The target is a TIR domain-containing protein from the Terrabacteria group.

Target sequence: MARRVFFSFHYQLDASRVQQIKNMGIVEGQRIVNSNEWETVKRQGDAAIQRWIDDAMKYTSCTIVLVGPQTADRKWVQYEIQHSFDKKRPIFGIYIDQLHDLRGRTTVRGKNPFSRWTIGEGANLKRLDTIIPGYDPNTSWQTPYKVILTNLEDWIEDAVRRGGVYHV

Starting binder sequence: LKPLDDEENRMSLEEQLLDFQLLYESIKDEKPNYSDEEIFELIRFIFIRDYDFTDEQFDELKKEWKKRRAQ

In silico complex, binder last:
Amino acid sequence: MARRVFFSFHYQLDASRVQQIKNMGIVEGQRIVNSNEWETVKRQGDAAIQRWIDDAMKYTSCTIVLVGPQTADRKWVQYEIQHSFDKKRPIFGIYIDQLHDLRGRTTVRGKNPFSRWTIGEGANLKRLDTIIPGYDPNTSWQTPYKVILTNLEDWIEDAVRRGGVYHV
Amino acid sequence: LKPLDDEENRMSLEEQLLDFQLLYESIKDEKPNYSDEEIFELIRFIFIRDYDFTDEQFDELKKEWKKRRAQ
Repeated sequence: MARRVFFSFHYQLDASRVQQIKNMGIVEGQRIVNSNEWETVKRQGDAAIQRWIDDAMKYTSCTIVLVGPQTADRKWVQYEIQHSFDKKRPIFGIYIDQLHDLRGRTTVRGKNPFSRWTIGEGANLKRLDTIIPGYDPNTSWQTPYKVILTNLEDWIEDAVRRGGVYHV
Repeated sequence: LKPLDDEENRMSLEEQLLDFQLLYESIKDEKPNYSDEEIFELIRFIFIRDYDFTDEQFDELKKEWKKRRAQ
């Protein structure tokens, strides 16, 4: 049985790339709503968006942040990172900018979404991006799609072995 | 989990214009029959809801984007 995961991503820019990963059939991710459905959710306001996110994450075992050009700038991606940590849910990132969109195009590399956070206190304060991997599938010997297909299960199991990252 | 200083995480004008451009192209591909004004309102919604812009900040960005496209 495939693990249930929550995909954190930019709905407008990256949905087709995320759908490719969902279609690999390795994990059970949330349904990817179309842009019209997402507009409807956004019109209901911030509290409704938070409830939708909380409900979608509730029974997942891992959060995967799929990083495109502006993913780190989305406040809802940042909310999803915080919420994953609050629930002690394993989390990691994958850069997806070199997957092809529906028109065969790649896009620009986005910022690391974990770099905006710290964990711990005092002398034990650490930046989150030093703890949580952002996997870059751009290699010289395989396509990004093949790298993700080949490694996704291992990346999830590694995240699960790390457990939720919280107080140090 | 604690965020770093929000001021250090602010988008520069050039980052904002790139976002606007990528969103415009993405929406135009998906909805080729939408007018520019319909596309701009969808972009506005993203900037307000996802990036915490005010309507005034978005109006200034849209003006700057239009200005640069005309050049």

Nothing here rests on a binding measurement: every structure and every effect is a computed prediction.

## Step 1: L23P/E30D

We begin in the binder's first helix, where L23 rests against target Q12 and L13, and E30 hydrogen-bonds to target Q12 and S35. Placed in the starting design, our reference, L23P/E30D leaves predicted binding about where it was. Proline keeps only the L13 contact, and the shorter aspartate loses both hydrogen bonds. New contacts elsewhere, including binder L22 with target L13, may compensate. The reference stays.

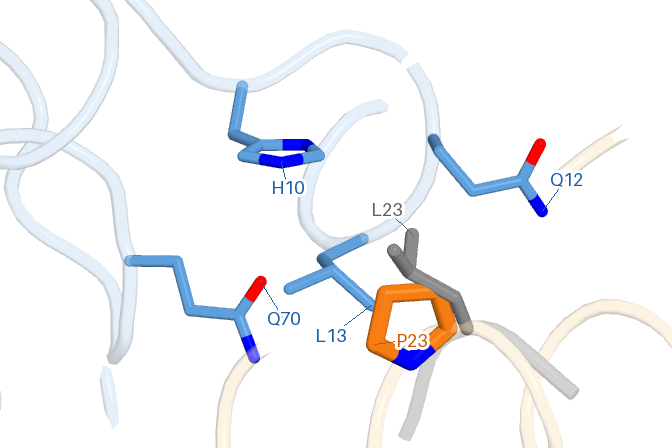
L23P near target Q12 and L13, with the old side chain gray, the new one orange and target residues blue. These views use one predicted model apiece and draw its polar contacts as dashes; the text goes by what most predictions agree on, which may be fewer bonds.

## Step 2: E15T/I27V

In the same helix, E15 grazes target K111 and I27 leans on target Q12. The E15T/I27V variant is predicted to be a worse binder than the reference. It has no reliable pose, so we can only guess at the cause: a lost charge near the lysine, or less contact with Q12.

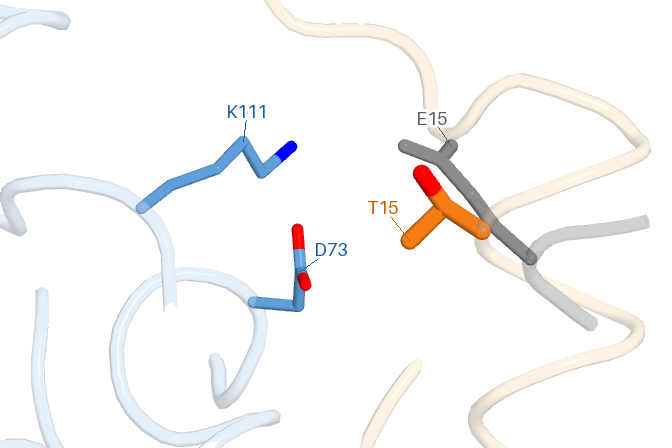
E15T with target D73 and K111.

## Step 3: E30A/D52Q

E30 bonds to target Q12 and S35, while D52, just past the second helix, forms a salt bridge with target K75. If the binder takes on E30A/D52Q, its engagement will likely be impaired. No dependable pose emerges. Since step 1 tolerated losing E30's hydrogen bonds, suspicion leans toward the neutralized D52, though the pair cannot settle it.

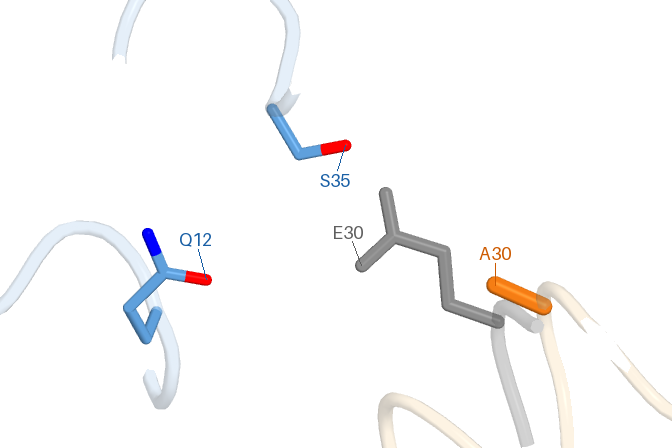
E30A with target Q12 and S35.

## Step 4: L1R/L4P

Now to the binder's N-terminal loop. L1 nestles among target Q82, F85, W117, I119 and L128, and L4 pairs its backbone with target R116. For predicted binding, L1R/L4P is a setback relative to the reference. The binder's placement becomes uncertain. Arginine brings charge to a largely hydrophobic patch, and proline lacks a backbone amide hydrogen to donate, so either could be responsible.

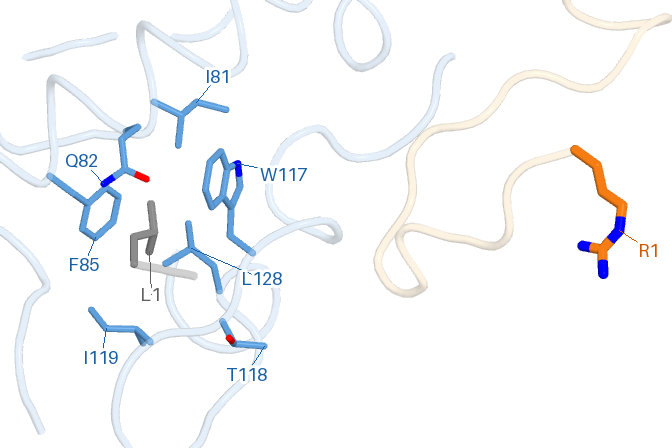
L1R, overlaid on the earlier pose, among target F85, W117, I119 and L128.

## Step 5: L1Q/D19E

L1 occupies that same patch, and D19, in the first helix, hydrogen-bonds to target Q70 near the like-charged target D73. Introduced into the reference, L1Q/D19E shifts predicted binding unfavorably. The pose is unresolved. Glutamine may fit the patch less well, or the longer acid may sit awkwardly near D73.

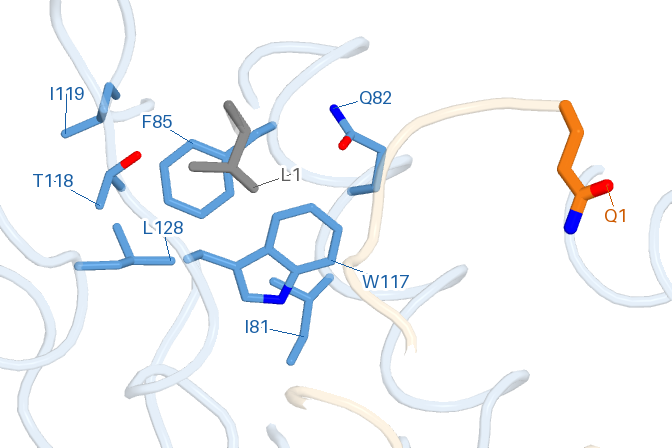
L1Q, overlaid on the earlier pose, beside target Q82, F85, W117 and I119.

## Step 6: L22V/I46T

L22, in the first helix, touches target P69, and I46, in the second, touches target Q12. The L22V/I46T variant is modelled as roughly as good a binder as the reference. Valine meets target L13 instead, threonine hydrogen-bonds to target K42, and binder R49 loses its salt bridge to target D46. These exchanges may simply balance, and neither substitution is kept.

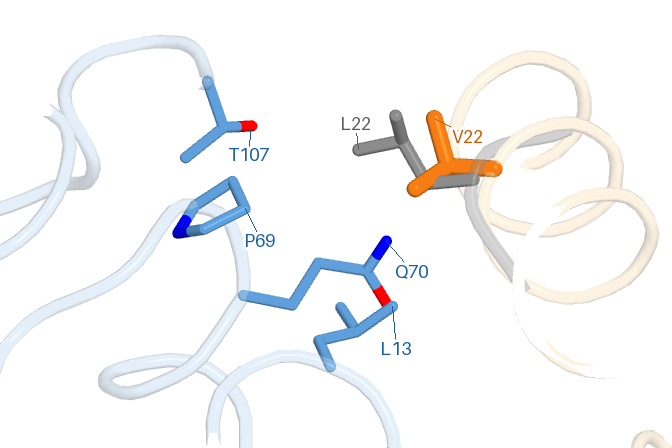
L22V with target L13, P69 and Q70.

## Step 7: P3I

P3, in the N-terminal loop, lies against target W117. With P3I, engagement will likely be preserved. Isoleucine also reaches target Q78 and R116, but binder D19 and E30 lose hydrogen bonds to target Q70 and Q12, perhaps offsetting the added contact. We keep proline.

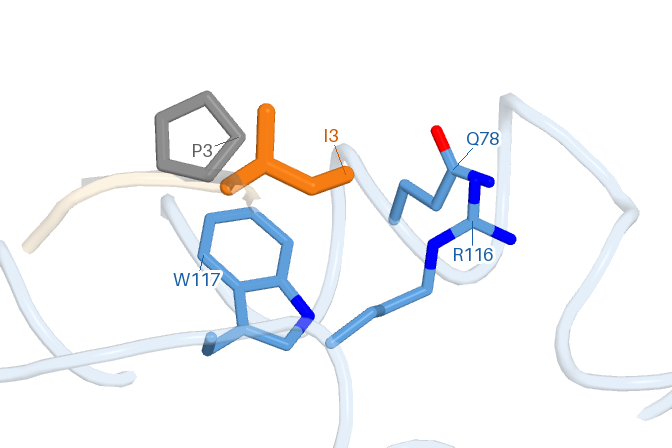
P3I with target Q78, R116 and W117.

## Step 8: L1E/Y51D

L1 sits in its hydrophobic patch. Y51, ending the second helix, hydrogen-bonds to target H10 and lies against target D73 and R74. In predicted binding, L1E/Y51D falls behind the reference. There is no trustworthy pose to inspect. Replacing the ring with an acid beside D73 is a plausible liability, but we cannot separate it from the change at position 1.

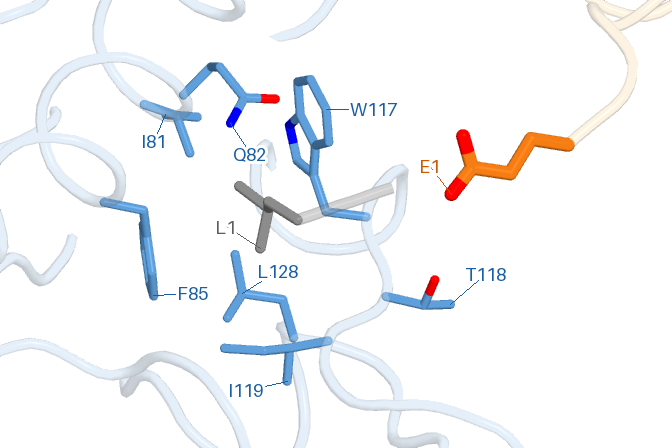
L1E, overlaid on the earlier pose, near target F85, W117, I119 and L128.

## Step 9: L4Q/F45Y

L4 contacts target R116 and T118, while F45, in the second helix, lies against target K42 and R43. Adding L4Q/F45Y to the reference moves predicted binding the wrong way. The complex cannot be placed with confidence. Both substitutions add polar groups, but the contacts do not tell us whether that is the trouble.

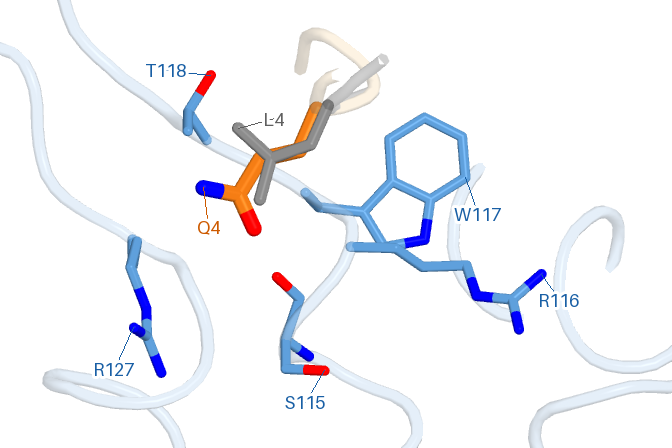
L4Q with target R116, W117 and T118.

## Step 10: L4K/R49H

L4 pairs its backbone with target R116. R49, in the second helix, bonds to the backbone of target K42, to target W76 and, by a salt bridge, to target D46. The L4K/R49H variant is predicted to be a better binder, and becomes the reference.

Lysine keeps the backbone pairing and adds a hydrogen bond to the backbone of target S115, despite the positive target R127 nearby. Histidine retains only the W76 bond, while binder D50 gains a salt bridge to target K42. Removing arginine's charge may suit this lysine-bearing surface, but either substitution could account for the gain.

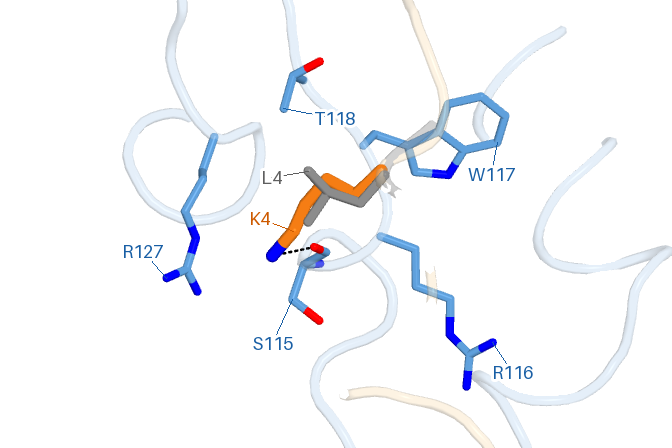
L4K with target S115, R116, T118 and R127.

## Step 11: M11N/E15Q

M11, in the loop before the first helix, touches target D73, and E15 sits at the edge of target K111. If the binder takes on M11N/E15Q, its engagement will likely be severely impaired. No credible pose remains, and such modest contacts hardly explain so large a drop. As in step 2, E15 loses its charge, a suggestive but unproven link.

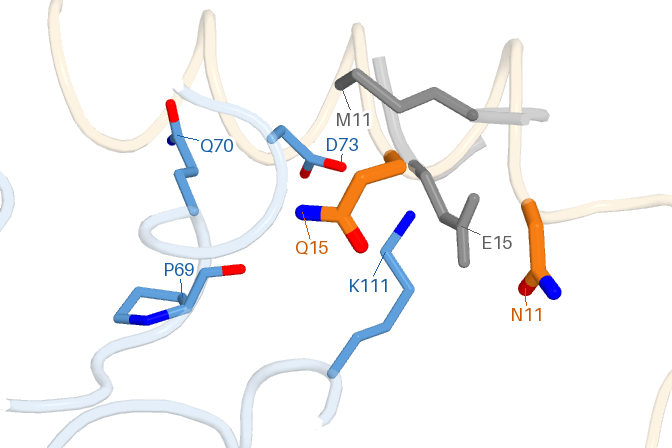
M11N/E15Q, overlaid on the earlier pose, near target Q70, D73 and K111.

## Step 12: L22P/D52E

L22 rests on target P69, and D52 pairs with target K75. For predicted binding, L22P/D52E is a long way behind the reference. The pose is again uncertain. Proline could distort the first helix, although it was tolerated next door at 23. Glutamate keeps the charge but may reach too far for K75.

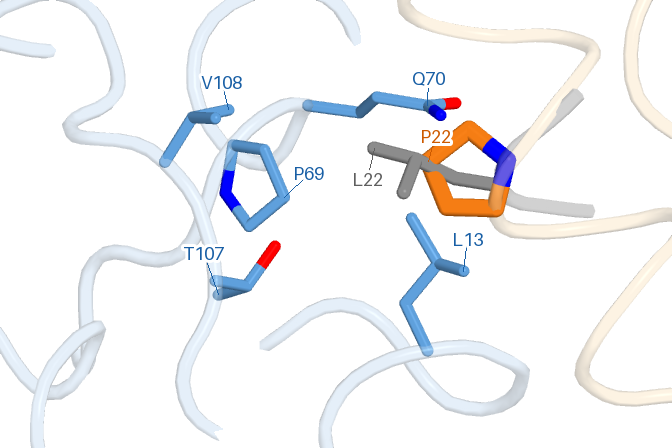
L22P, overlaid on the earlier pose, with target L13, P69 and Q70.

## Step 13: I46D

Binder I46 touches target Q12 from the second helix. Placed in the reference, I46D shifts predicted binding strongly in our favor, and is carried forward.

The aspartate forms salt bridges with target K42 and R74. Binder D19 also pairs with R74, giving up its hydrogen bonds to target Q70. Here a single substitution earns the credit, probably because an acid now complements two positive side chains. That fits step 6, where neutral threonine bonded to K42 without a net gain.

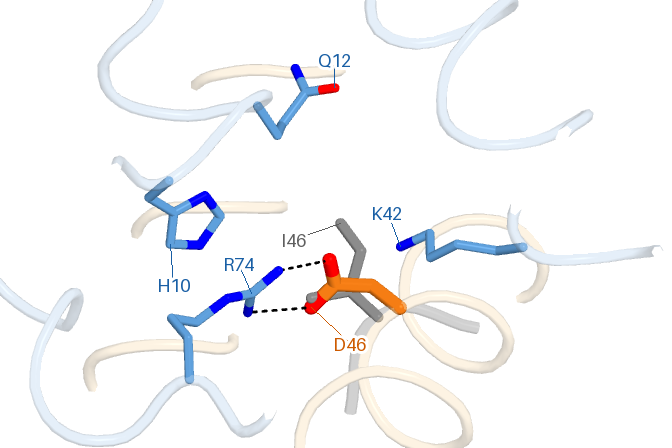
I46D with target Q12, K42 and R74.

## Step 14: N9H/L22R/F45I

N9, in the N-terminal loop, touches target R116. L22 now contacts target L13 and P69, and F45 lies along target E39, K42 and R43. The N9H/L22R/F45I variant is computed to be a better binder, and takes over as the reference.

All three new residues keep those contacts, and arginine adds a hydrogen bond to target Q70, its long stem seemingly standing in for leucine. Binder E41 gains a salt bridge to target R43, and binder L42 meets target E39, perhaps because the smaller isoleucine lets the helix settle. The credit belongs to the trio.

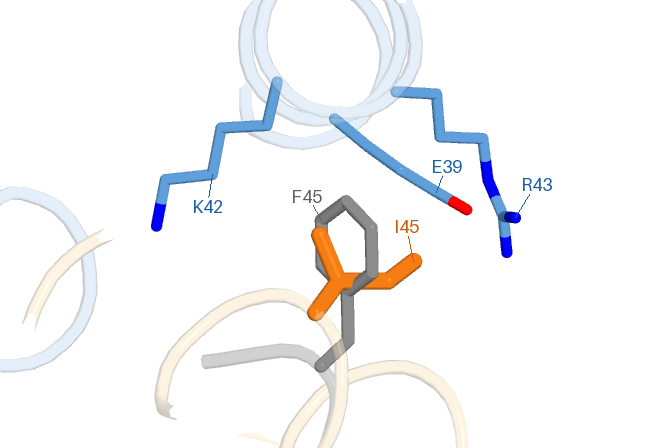
F45I with target E39, K42 and R43.

## Step 15: K4Y/D29T/L42G

K4 bonds to the backbones of target S115 and R116. D29, late in the first helix, forms salt bridges with target R103 and R105, and binder L42 touches target E39. With K4Y/D29T/L42G, engagement will likely be weakened.

Tyrosine adds contact with target W117 and T118 but loses the S115 bond. Threonine gives up both salt bridges, and glycine nearly loses touch with E39. The missing charge pairs are a likely cost, and glycine may also loosen the second helix.

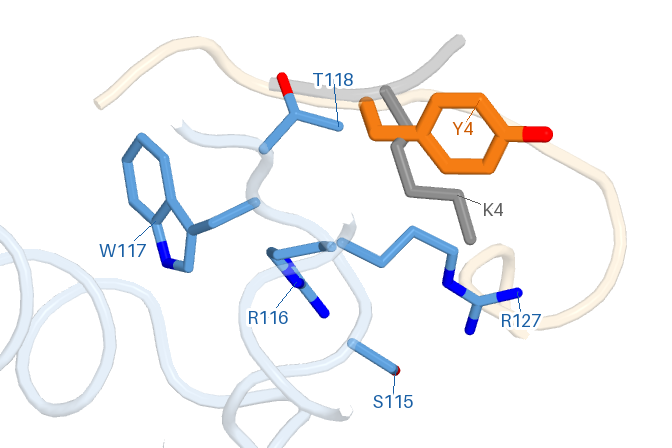
K4Y with target S115, R116, W117 and T118.

## Step 16: R22Q/Y51W

R22 spans target L13, P69 and Q70, while Y51 lies against target D73 and R74 and hydrogen-bonds to the latter. In predicted binding, R22Q/Y51W is a large retreat from the reference.

Glutamine keeps the Q70 bond but loses L13, and tryptophan loses the R74 bond. Binder H49 also lets go of target D46 and I49. The bulkier ring may disturb the second helix's seating, though neither substitution is isolated.

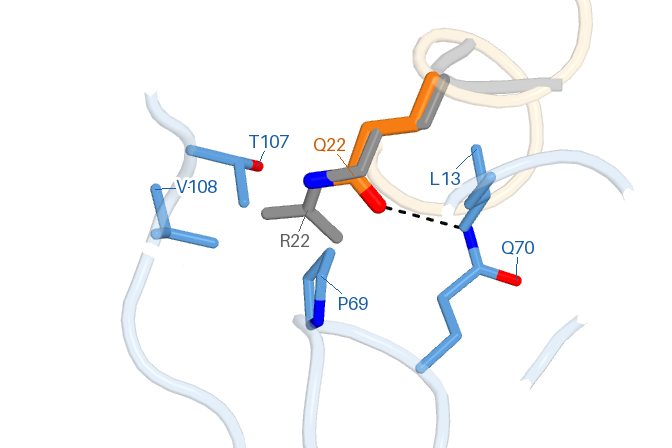
R22Q with target L13, P69 and Q70.

## Step 17: P3V

P3 still rests on target W117. Put into the reference, P3V shifts predicted binding unfavorably. Valine keeps that contact, but far away binder I45 loses target E39, and binder D50 loses its bridge to target K42. The local contacts do not explain this, especially as isoleucine was tolerated in an earlier background.

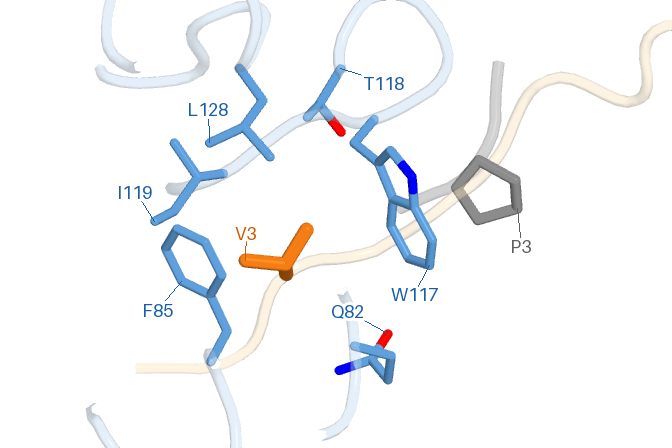
P3V, with the old binder overlaid on the new pose, near target F85, W117 and I119.

## Step 18: L1E/K4R/H9F

In the N-terminal loop, L1 contacts target F85, W117, I119 and L128, K4 bonds to target S115 and R116, and H9 touches R116. The L1E/K4R/H9F variant is predicted to bind about as well as the reference, which stays.

The loop rearranges. E1 bonds to the backbones of target G120 and Y166, R4 bonds to target T118 and G120, and F9 adds contact with target D73. Binder P3 moves onto target F85 and I119, apparently covering for the leucine. So L1 is not indispensable, despite the earlier losses.

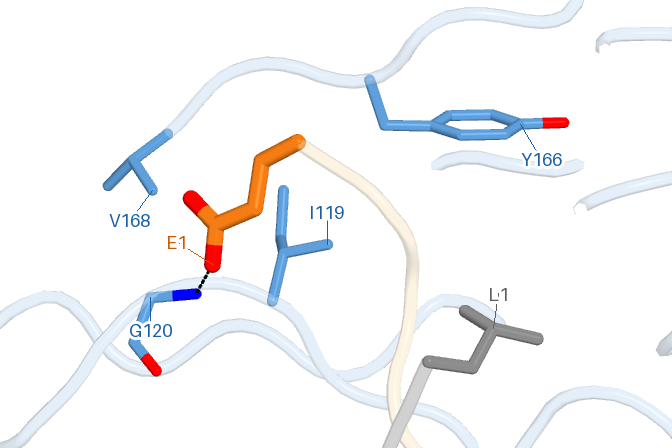
L1E, with the old binder overlaid on the new pose, near target I119, G120 and Y166.

## What the target wants

The best design comes from step 14 and carries L4K/N9H/L22R/F45I/I46D/R49H. Its modelled interface is confident, and it is predicted to bind far better than the start.

Final binder sequence: LKPKDDEEHRMSLEEQLLDFQRLYESIKDEKPNYSDEEIFELIRIDFIHDYDFTDEQFDELKKEWKKRRAQ

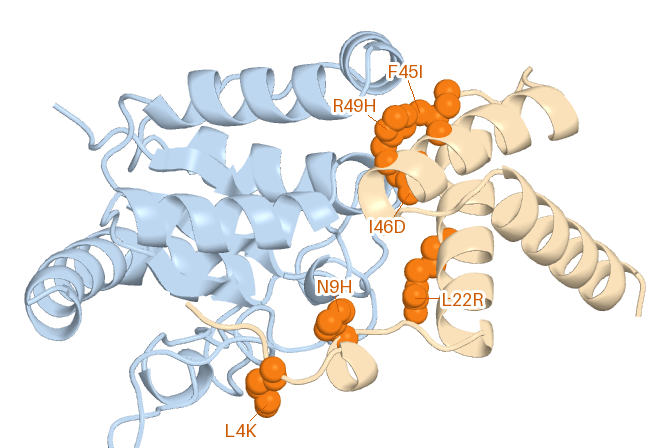
The final complex, with the target pale blue, the binder pale orange and side chains differing from the start as orange spheres.

Above all, the predictions favor acids facing the target's positive residues. Aspartate at binder 46, bridging target K42 and R74, is the clearest lesson. Binder D19 and D50 join that network, while E15, D29, E41 and D52 pair with target K111, R103/R105, R43 and K75, respectively.

Around those charges, the predictions favor hydrophobic cover for target F85 and I119, backbone pairing along target R116 to T118, and proline at binder 3. They also favor a long side chain at binder 22 reaching target L13, P69 and Q70, and tyrosine at 51 beside target R74. K4, H9, I45 and H49 are supported only in combination.

The predictions argue against valine at 3 and, more tentatively because these changes came in groups, against neutralizing E15, D29 or D52, replacing Y51, or putting proline at 4 or 22.